# Shaping a Minibinder Against a Neomicrococcus Glycosyltransferase

The target was a cell wall biosynthesis glycosyltransferase from Neomicrococcus, possibly a single domain of the full protein.

Target sequence: MDSELHAALVTAGFYPQLVSDVLEDALAGYTVVSHMVHLETHIDNAEVHRHVTALVVTNETLVVLHVDDEMLDEQGAHVSATVSTETVPLVRLGSIILSYGYYQPQNYKTGDQLMDLTVTASWSGSQRADLVPATCGDPQCDADHGYQGTLPKEDMVLRVSVEADGAAKVDEARRFARALRGASVRATIDAASGVVAGSAVAPSVAR

The binder was a helical miniprotein of 78 residues.

Starting sequence: GLEARRRRIIAKLRELAKKWGAETPDVDAALRNLENMVDAGDEDEERWLTLLARFLDEVRKVNPNHKIIVEFKQILRQ

A model of the two together, with the target as the first chain:
Amino acid sequence: MDSELHAALVTAGFYPQLVSDVLEDALAGYTVVSHMVHLETHIDNAEVHRHVTALVVTNETLVVLHVDDEMLDEQGAHVSATVSTETVPLVRLGSIILSYGYYQPQNYKTGDQLMDLTVTASWSGSQRADLVPATCGDPQCDADHGYQGTLPKEDMVLRVSVEADGAAKVDEARRFARALRGASVRATIDAASGVVAGSAVAPSVAR
Amino acid sequence: GLEARRRRIIAKLRELAKKWGAETPDVDAALRNLENMVDAGDEDEERWLTLLARFLDEVRKVNPNHKIIVEFKQILRQ
């Protein structure tokens, strides 16, 4: 296991050995380039819900891991956890969207602290549409207007903020997002040129 | 009222951190953020819950015992 990734899992403190073992299986044969481990704790009606997302960019893949747990009794003596992984070839990634949030933008100066970051990625090539009959808005119209529908566009969403997570976590997420975007673009370029993507050596780029 | 209830919660959270050996600078900062919110008269529930979640996360970094979550929930239900 990459030592910095392992340390991030330990720092998150959410079944780090279990998560490490599941991730190590998913990462076997790949080189870790960047990672992001994000713990979200949600409190609702005096209940505590915890969710860990681990995102790992390798030389060829993005690995997305989710962990959820559930207390099965009031004393916390019986707990279950579900750990899932998805391995996505970098060449399948669509647009990597970085949405930046700033406070008091009229006072912005270069280098100001980024307050919020949302990183969105998609890779699903299959479309599942929820189709409904389209209408023109005229209740007297009986013309067939065909169908309209929606398609899911977000397979990965990472949200961090200074208020909830601290400035260091936002900066970490920004570095991860840049690494993910760069890896996705590089994989696409390499696939177009026929370069073998399994190499640990970064491709040379003129200029 | 709400202020009195929130101050009682903060006091019990400080006792929880002491009980579980989690009196660290980060935990103390999380408690102060809760106190500052109450002192400012800020009654926003979502922000309150966000700061509570941060406190729990910081305590659990020091001591991952699941009973801390149970006791935390009991404090919130009072």

The site spanned a strand surface, its neighbouring loops and a short stretch of helix. On the target's strands, hydrophobic Ile43, Val48 and Met71 lay among polar Thr41 and charged Glu47, Arg50 and Asp69, while Val162 to Asp165 formed the helical part. Helices 3 and 4 of the binder faced this surface.

All structures and binding outcomes described here were predicted by computation, and none was measured in an assay. Each mutant was compared with the parent sequence, meaning the best design up to that point. Swaps always refer to binder residues.

## 1. Leu52Val/Arg54Met

Leu52Val/Arg54Met ranked worse than the starting design and was dropped. Both positions lay in helix 3, where Leu52 had only grazed target Ile43 and Arg54 had hydrogen-bonded to the backbone of target Ala164 and Asp165. Methionine cannot donate such bonds, a plausible cost, although the mutant could not be placed reliably on the target.

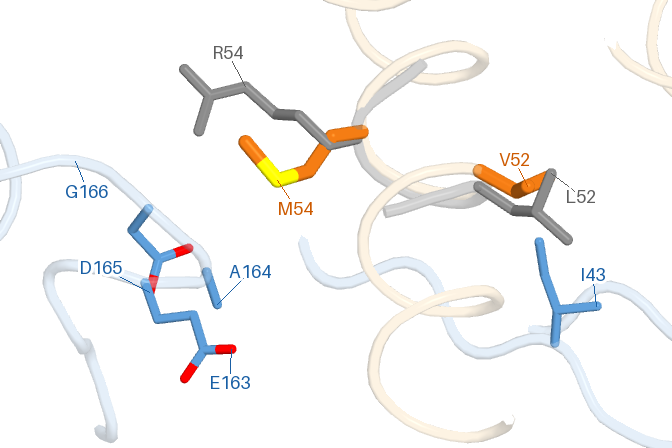
Arg54Met and Leu52Val near target Ile43, Ala164 and Asp165, with old side chains in gray, new ones in orange and target residues in blue. Each close-up shows one of several predicted models, with close polar atoms joined by dashes; the text goes by what most predictions agree on, which may be fewer bonds.

## 2. Asp57Pro/Leu76Ile

The parent sequence was kept over Asp57Pro/Leu76Ile, which ranked worse. Asp57 in helix 3 had hydrogen-bonded to target Thr41, and Leu76 in helix 4 had rested against target Ile43. The new binding geometry was uncertain, but proline lacks a polar side chain and tends to disrupt helices, so it may have done double harm.

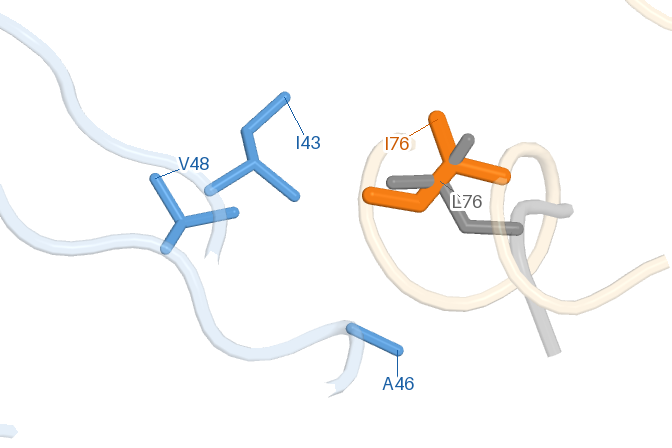
Leu76Ile beside target Ile43, Ala46 and Val48.

## 3. Leu52Ile/Lys73Phe

Leu52Ile/Lys73Phe also ranked worse. While Leu52 was marginal to the interface, Lys73 in helix 4 had lain against target Glu47 and Val48 and formed a salt bridge with the glutamate. Phenylalanine cannot supply that charge pair, though no dependable model showed what it did instead.

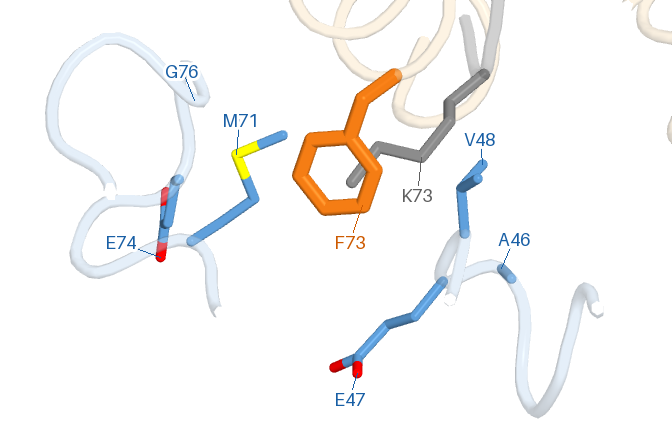
Lys73Phe with target Glu47, Val48 and nearby residues.

## 4. Ile69Val/Leu76Arg

Two helix 4 swaps, Ile69Val/Leu76Arg, gave a mutant that ranked worse. Ile69 had touched target Val48 and Met71, and Leu76 had covered target Ile43. Shortening one side chain and charging the other probably eroded this hydrophobic contact, but the mutant's placement was too uncertain to confirm it.

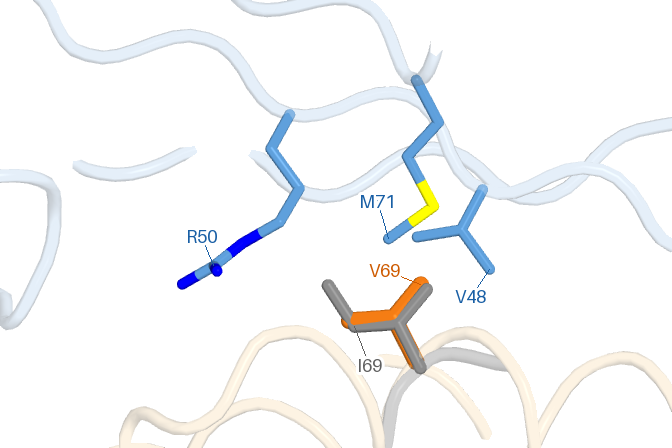
Ile69Val, laid onto the parent sequence's pose, near target Val48, Arg50 and Met71.

## 5. Ala53Ile/Asp57Thr

Ala53Ile/Asp57Thr ranked worse, so the starting design remained the parent sequence. In helix 3, little Ala53 had fitted against target Thr41 and Ile43, one turn from Asp57 and its hydrogen bond. No trustworthy complex emerged. Both replacements are beta-branched and suit helices less well than alanine, and isoleucine may also have crowded the strand.

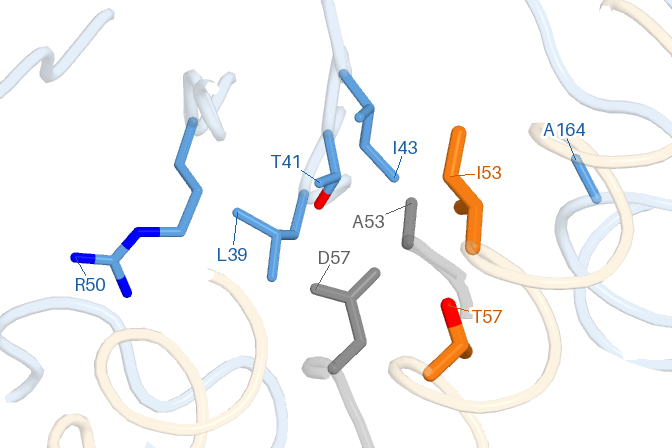
Ala53Ile and Asp57Thr opposite target Leu39, Thr41 and Ile43.

## 6. His66Arg/Lys73Glu

His66Arg/Lys73Glu ranked far better and became the parent sequence. His66 in helix 4 had leaned on target Tyr15 and hydrogen-bonded to it. Arg66 instead formed a salt bridge with target Asp69 and lay across Met71 and Val79, despite approaching the target's positive Arg50.

Glu73 stayed against target Glu47 and Val48, trading lysine's salt bridge for a hydrogen bond to the Val48 backbone. A carboxylate can accept a bond from a backbone NH, which lysine cannot. These gains apparently outweighed the contacts that binder Ala53, Arg54 and Ile69 lost with target Ile43, Asp165 and Met71, respectively, although neither swap could be credited alone.

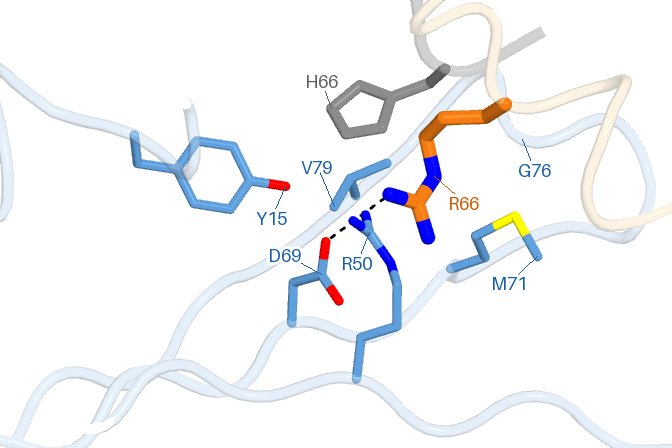
His66Arg among target Tyr15, Arg50, Asp69, Met71 and Val79.

## 7. Leu56Asn/Glu73Ile

Against the new parent sequence, Leu56Asn/Glu73Ile ranked far worse. Both original residues had engaged target Val48, Leu56 through hydrophobic contact from helix 3 and Glu73 through packing and its backbone bond. The mutant had no reliable docked arrangement, perhaps because reversing the polarity of both positions spoiled both interactions.

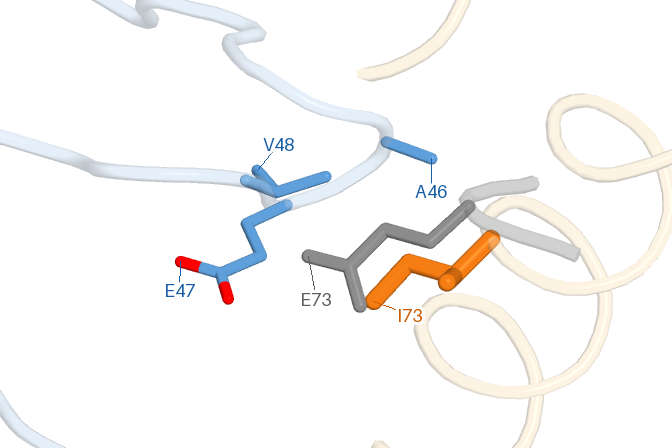
Glu73Ile alongside target Ala46, Glu47 and Val48.

## 8. Asn36Glu/Asp57Asn

Asn36Glu/Asp57Asn ranked better, and both swaps were carried forward. Position 36 in helix 2 made no consistent target contact before or after, and Asn57 hydrogen-bonded to target Thr41 as aspartate had. The contacts therefore did not explain the gain. One possibility is that a neutral amide was easier to bury than a carboxylate.

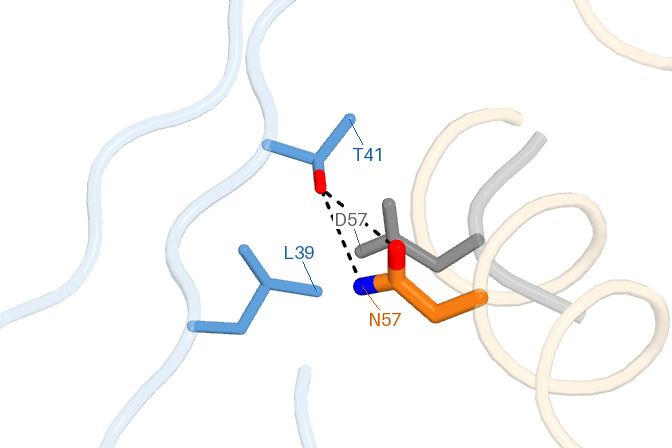
Asp57Asn next to target Leu39 and Thr41.

## 9. Ile69Leu/Glu73Leu

With Ile69Leu/Glu73Leu, the design ranked far worse and was set aside. Ile69 had sat against target Val48, whose backbone Glu73 had bonded. Leucine preserved the hydrophobic character of position 69 but removed the acceptor at 73, making the latter the likelier culprit. The mutant's own contacts could not be established.

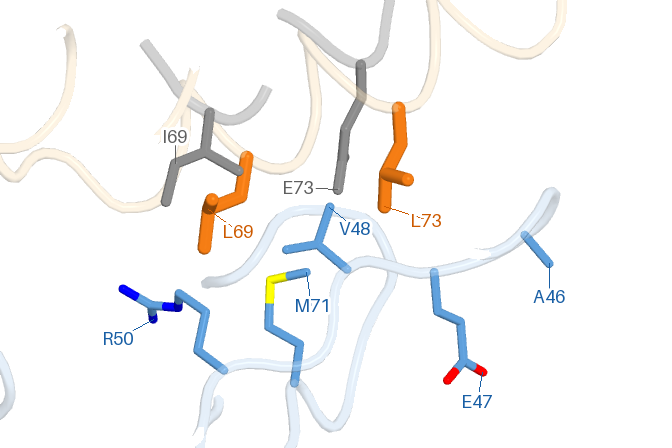
Glu73Leu and Ile69Leu around target Glu47, Val48, Arg50 and Met71.

## 10. Leu49Trp/Arg60Asp

The helix 3 mutant Leu49Trp/Arg60Asp ranked worse. Trp49 retained leucine's contact with target Ile43, which binder Ala53 now also reached, and Asp60 turned a like-charge encounter with target Arg50 into a salt bridge. These seemingly favorable contacts left the result unexplained. Tryptophan's bulk or the cost of desolvating aspartate may have offset them.

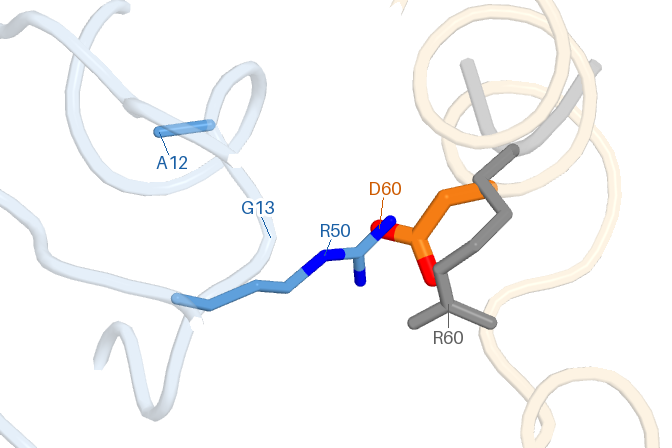
Arg60Asp with target Ala12, Gly13 and Arg50.

## 11. Thr50Asn/Ala53Pro

Thr50Asn/Ala53Pro ranked far worse than the parent sequence. Asn50 gave up threonine's contact with target Ala164, while Pro53 kept alanine's contact with target Thr41 and added Ile43. Binder Arg47 also stopped packing against target Glu163, and binder Arg54 lost its bond to that residue's backbone. Proline may have distorted helix 3 enough to loosen its hold on the target helix.

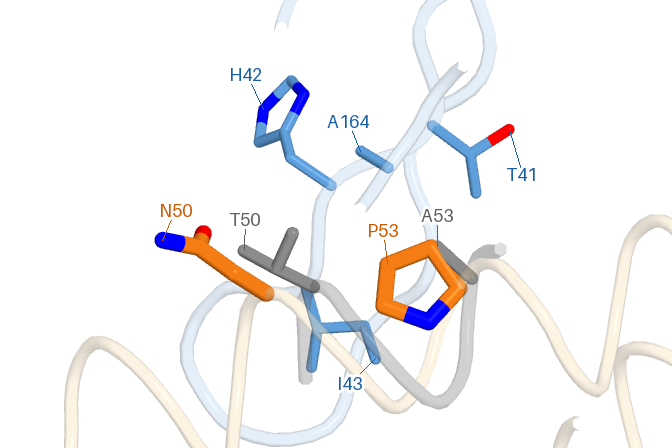
Ala53Pro and Thr50Asn facing target Thr41, Ile43 and Ala164.

## 12. Arg66Gln/Phe72Leu

Arg66Gln/Phe72Leu ranked about level with the parent sequence and was not adopted. Gln66 replaced arginine's like-charge approach to target Arg50 with hydrogen bonds to that residue and target Tyr15. Further along helix 4, Leu72 only brushed target Ile43 and Val48, where phenylalanine had packed, although binder Ala53 gained contact with Ile43. Gains and losses may have cancelled, or both swaps may have mattered little.

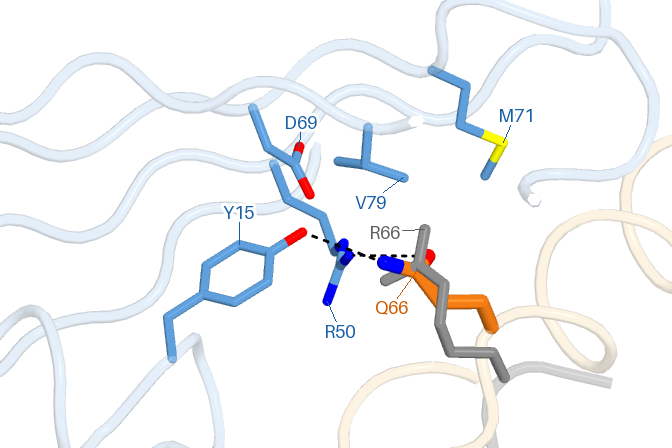
Arg66Gln amid target Tyr15, Arg50 and Asp69.

## 13. Arg54Thr/Arg60Ile

Replacing two helix 3 arginines, Arg54Thr/Arg60Ile ranked worse. Arg54 had bonded to the backbone of target Val162 and Glu163, whereas the shorter threonine bonded to that of Ala164, and binder Arg47 lost its packing against Glu163. Ile60 removed a positive charge near target Arg50 but scarcely reached it. Any relief was apparently too small to make up for the changes around position 54.

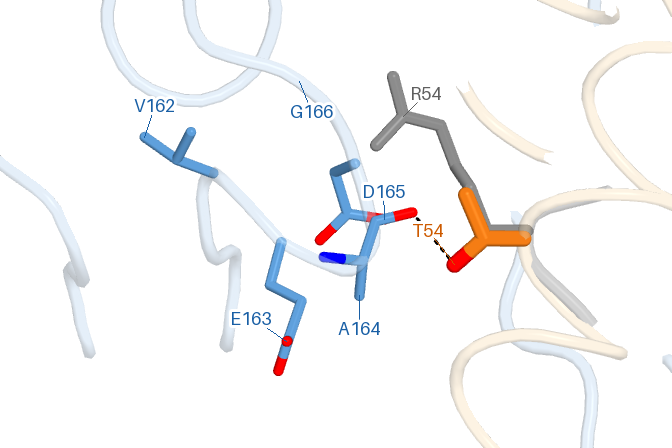
Arg54Thr beside target residues Val162 through Gly166.

## 14. Arg60Met/Glu73Gln

Arg60Met/Glu73Gln ranked better and took over as the parent sequence. Met60 only skimmed target Arg50, without arginine's like charge. Gln73 preserved both the packing against target Glu47 and Val48 and the Val48 backbone bond, while removing a negative charge beside Glu47. Each swap plausibly eased a repulsion, but their contributions could not be separated.

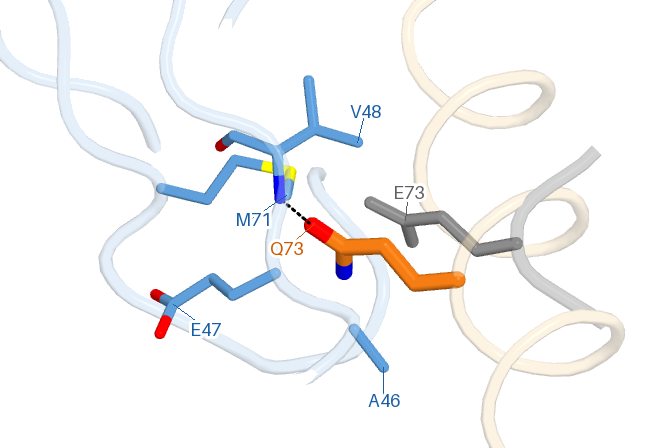
Glu73Gln with target Ala46, Glu47, Val48 and Met71.

## 15. Asn57Ser/Gln73Val

Asn57Ser/Gln73Val ranked far worse and was discarded. The shorter Ser57 lost the hydrogen bond to target Thr41. Val73 lost the backbone bond and made only glancing contact with target Ala46 and Val48. Binder Leu76 also left target Ala46, and a new bond from binder Arg77 to the Ala46 backbone evidently did not compensate.

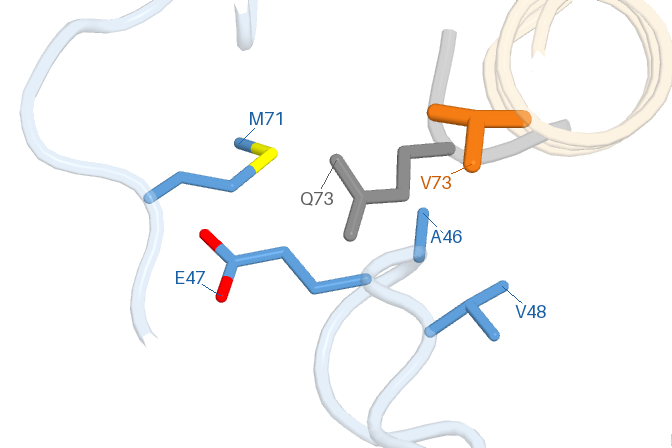
Gln73Val near target Ala46, Glu47 and Val48.

## 16. Leu49Phe/Gln73Met

The mutant Leu49Phe/Gln73Met likewise ranked far worse. Phe49 still met target Ile43, and Met73 still lay against target Glu47 and Val48, but without the backbone bond. Binder Leu76 lost target Ile43 and Ala46, while binder Arg77 exchanged packing against Ala46 for a bond to its backbone. Since methionine is close to glutamine in size, the result suggested that filling the space at 73 was insufficient, though Phe49 may have contributed.

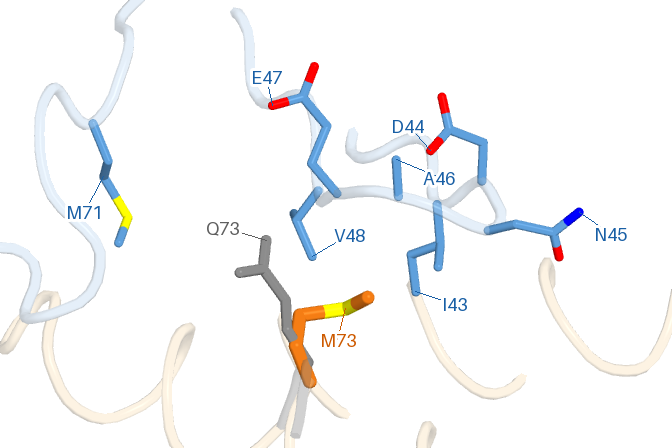
Gln73Met along target residues Ile43 through Val48, with Met71.

## 17. Leu51His/Gln73Lys

Leu51His/Gln73Lys ranked worse, leaving the parent sequence unchanged. His51 in helix 3 kept leucine's contact with target Glu163 and added a hydrogen bond. Lys73 still touched target Val48, and both it and binder Arg77 formed salt bridges with target Glu47. However, the Val48 backbone bond disappeared, as did binder Leu76's contact with target Ile43. The new polar pairs seemed to be worth less than what was lost.

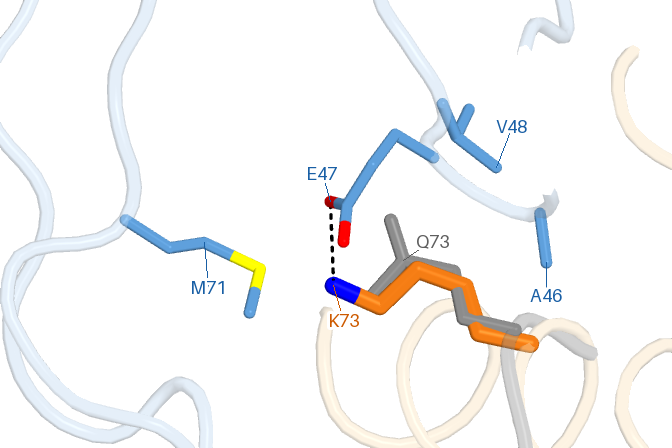
Gln73Lys opposite target Glu47 and Val48.

## The resulting design

The best design overall was mutant 14, which ranked far better than the start and had a confidently predicted interface. Relative to the starting sequence, it carried Asn36Glu/Asp57Asn/Arg60Met/His66Arg/Lys73Gln.

Final sequence: GLEARRRRIIAKLRELAKKWGAETPDVDAALRNLEEMVDAGDEDEERWLTLLARFLNEVMKVNPNRKIIVEFQQILRQ

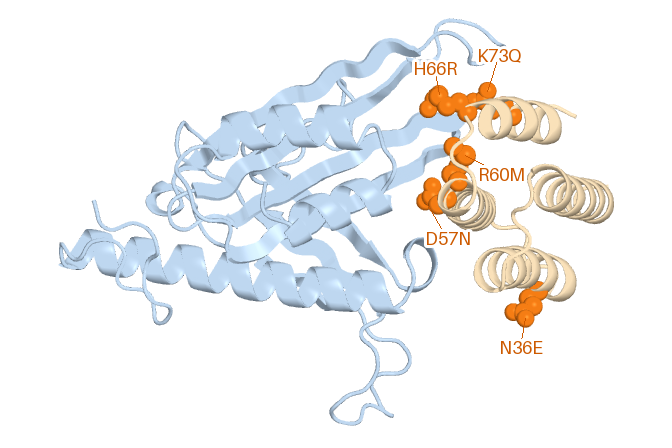
The whole final complex, with the target in pale blue, the binder in pale orange and side chains that differ from the start as orange spheres.

## What this target wants from a binder

Because swaps always came in pairs, the preferences of single positions remain inferences. Most consistently, the predictions favored a side chain at binder position 73 that could accept a hydrogen bond from the target's Val48 backbone. Glutamate and glutamine both served, with glutamine in the best design, and every mutant that put a hydrophobic residue or lysine there ranked worse.

Around that bond, the favored designs covered target Ile43 and Val48 with hydrophobic Leu49, Leu56, Ile69, Phe72 and Leu76. They met target Thr41 with a small Ala53 and a hydrogen-bonding Asn57. At the target helix, binder Arg47 paired with Glu163, Thr50 and Leu51 supplied packing, and the long Arg54 reached the backbone. Neutral methionine was favored at position 60 near target Arg50. Binder Arg66 engaged target Asp69, Met71 and Val79, although glutamine there was tolerated together with Leu72.

The predictions disfavored mutants with proline in helix 3, aromatic residues at 49, shorter side chains at 54 or 57, or polar replacements for Leu56 and Leu76. They also gave no assured reward for extra salt bridges, particularly when the Val48 backbone bond was given up.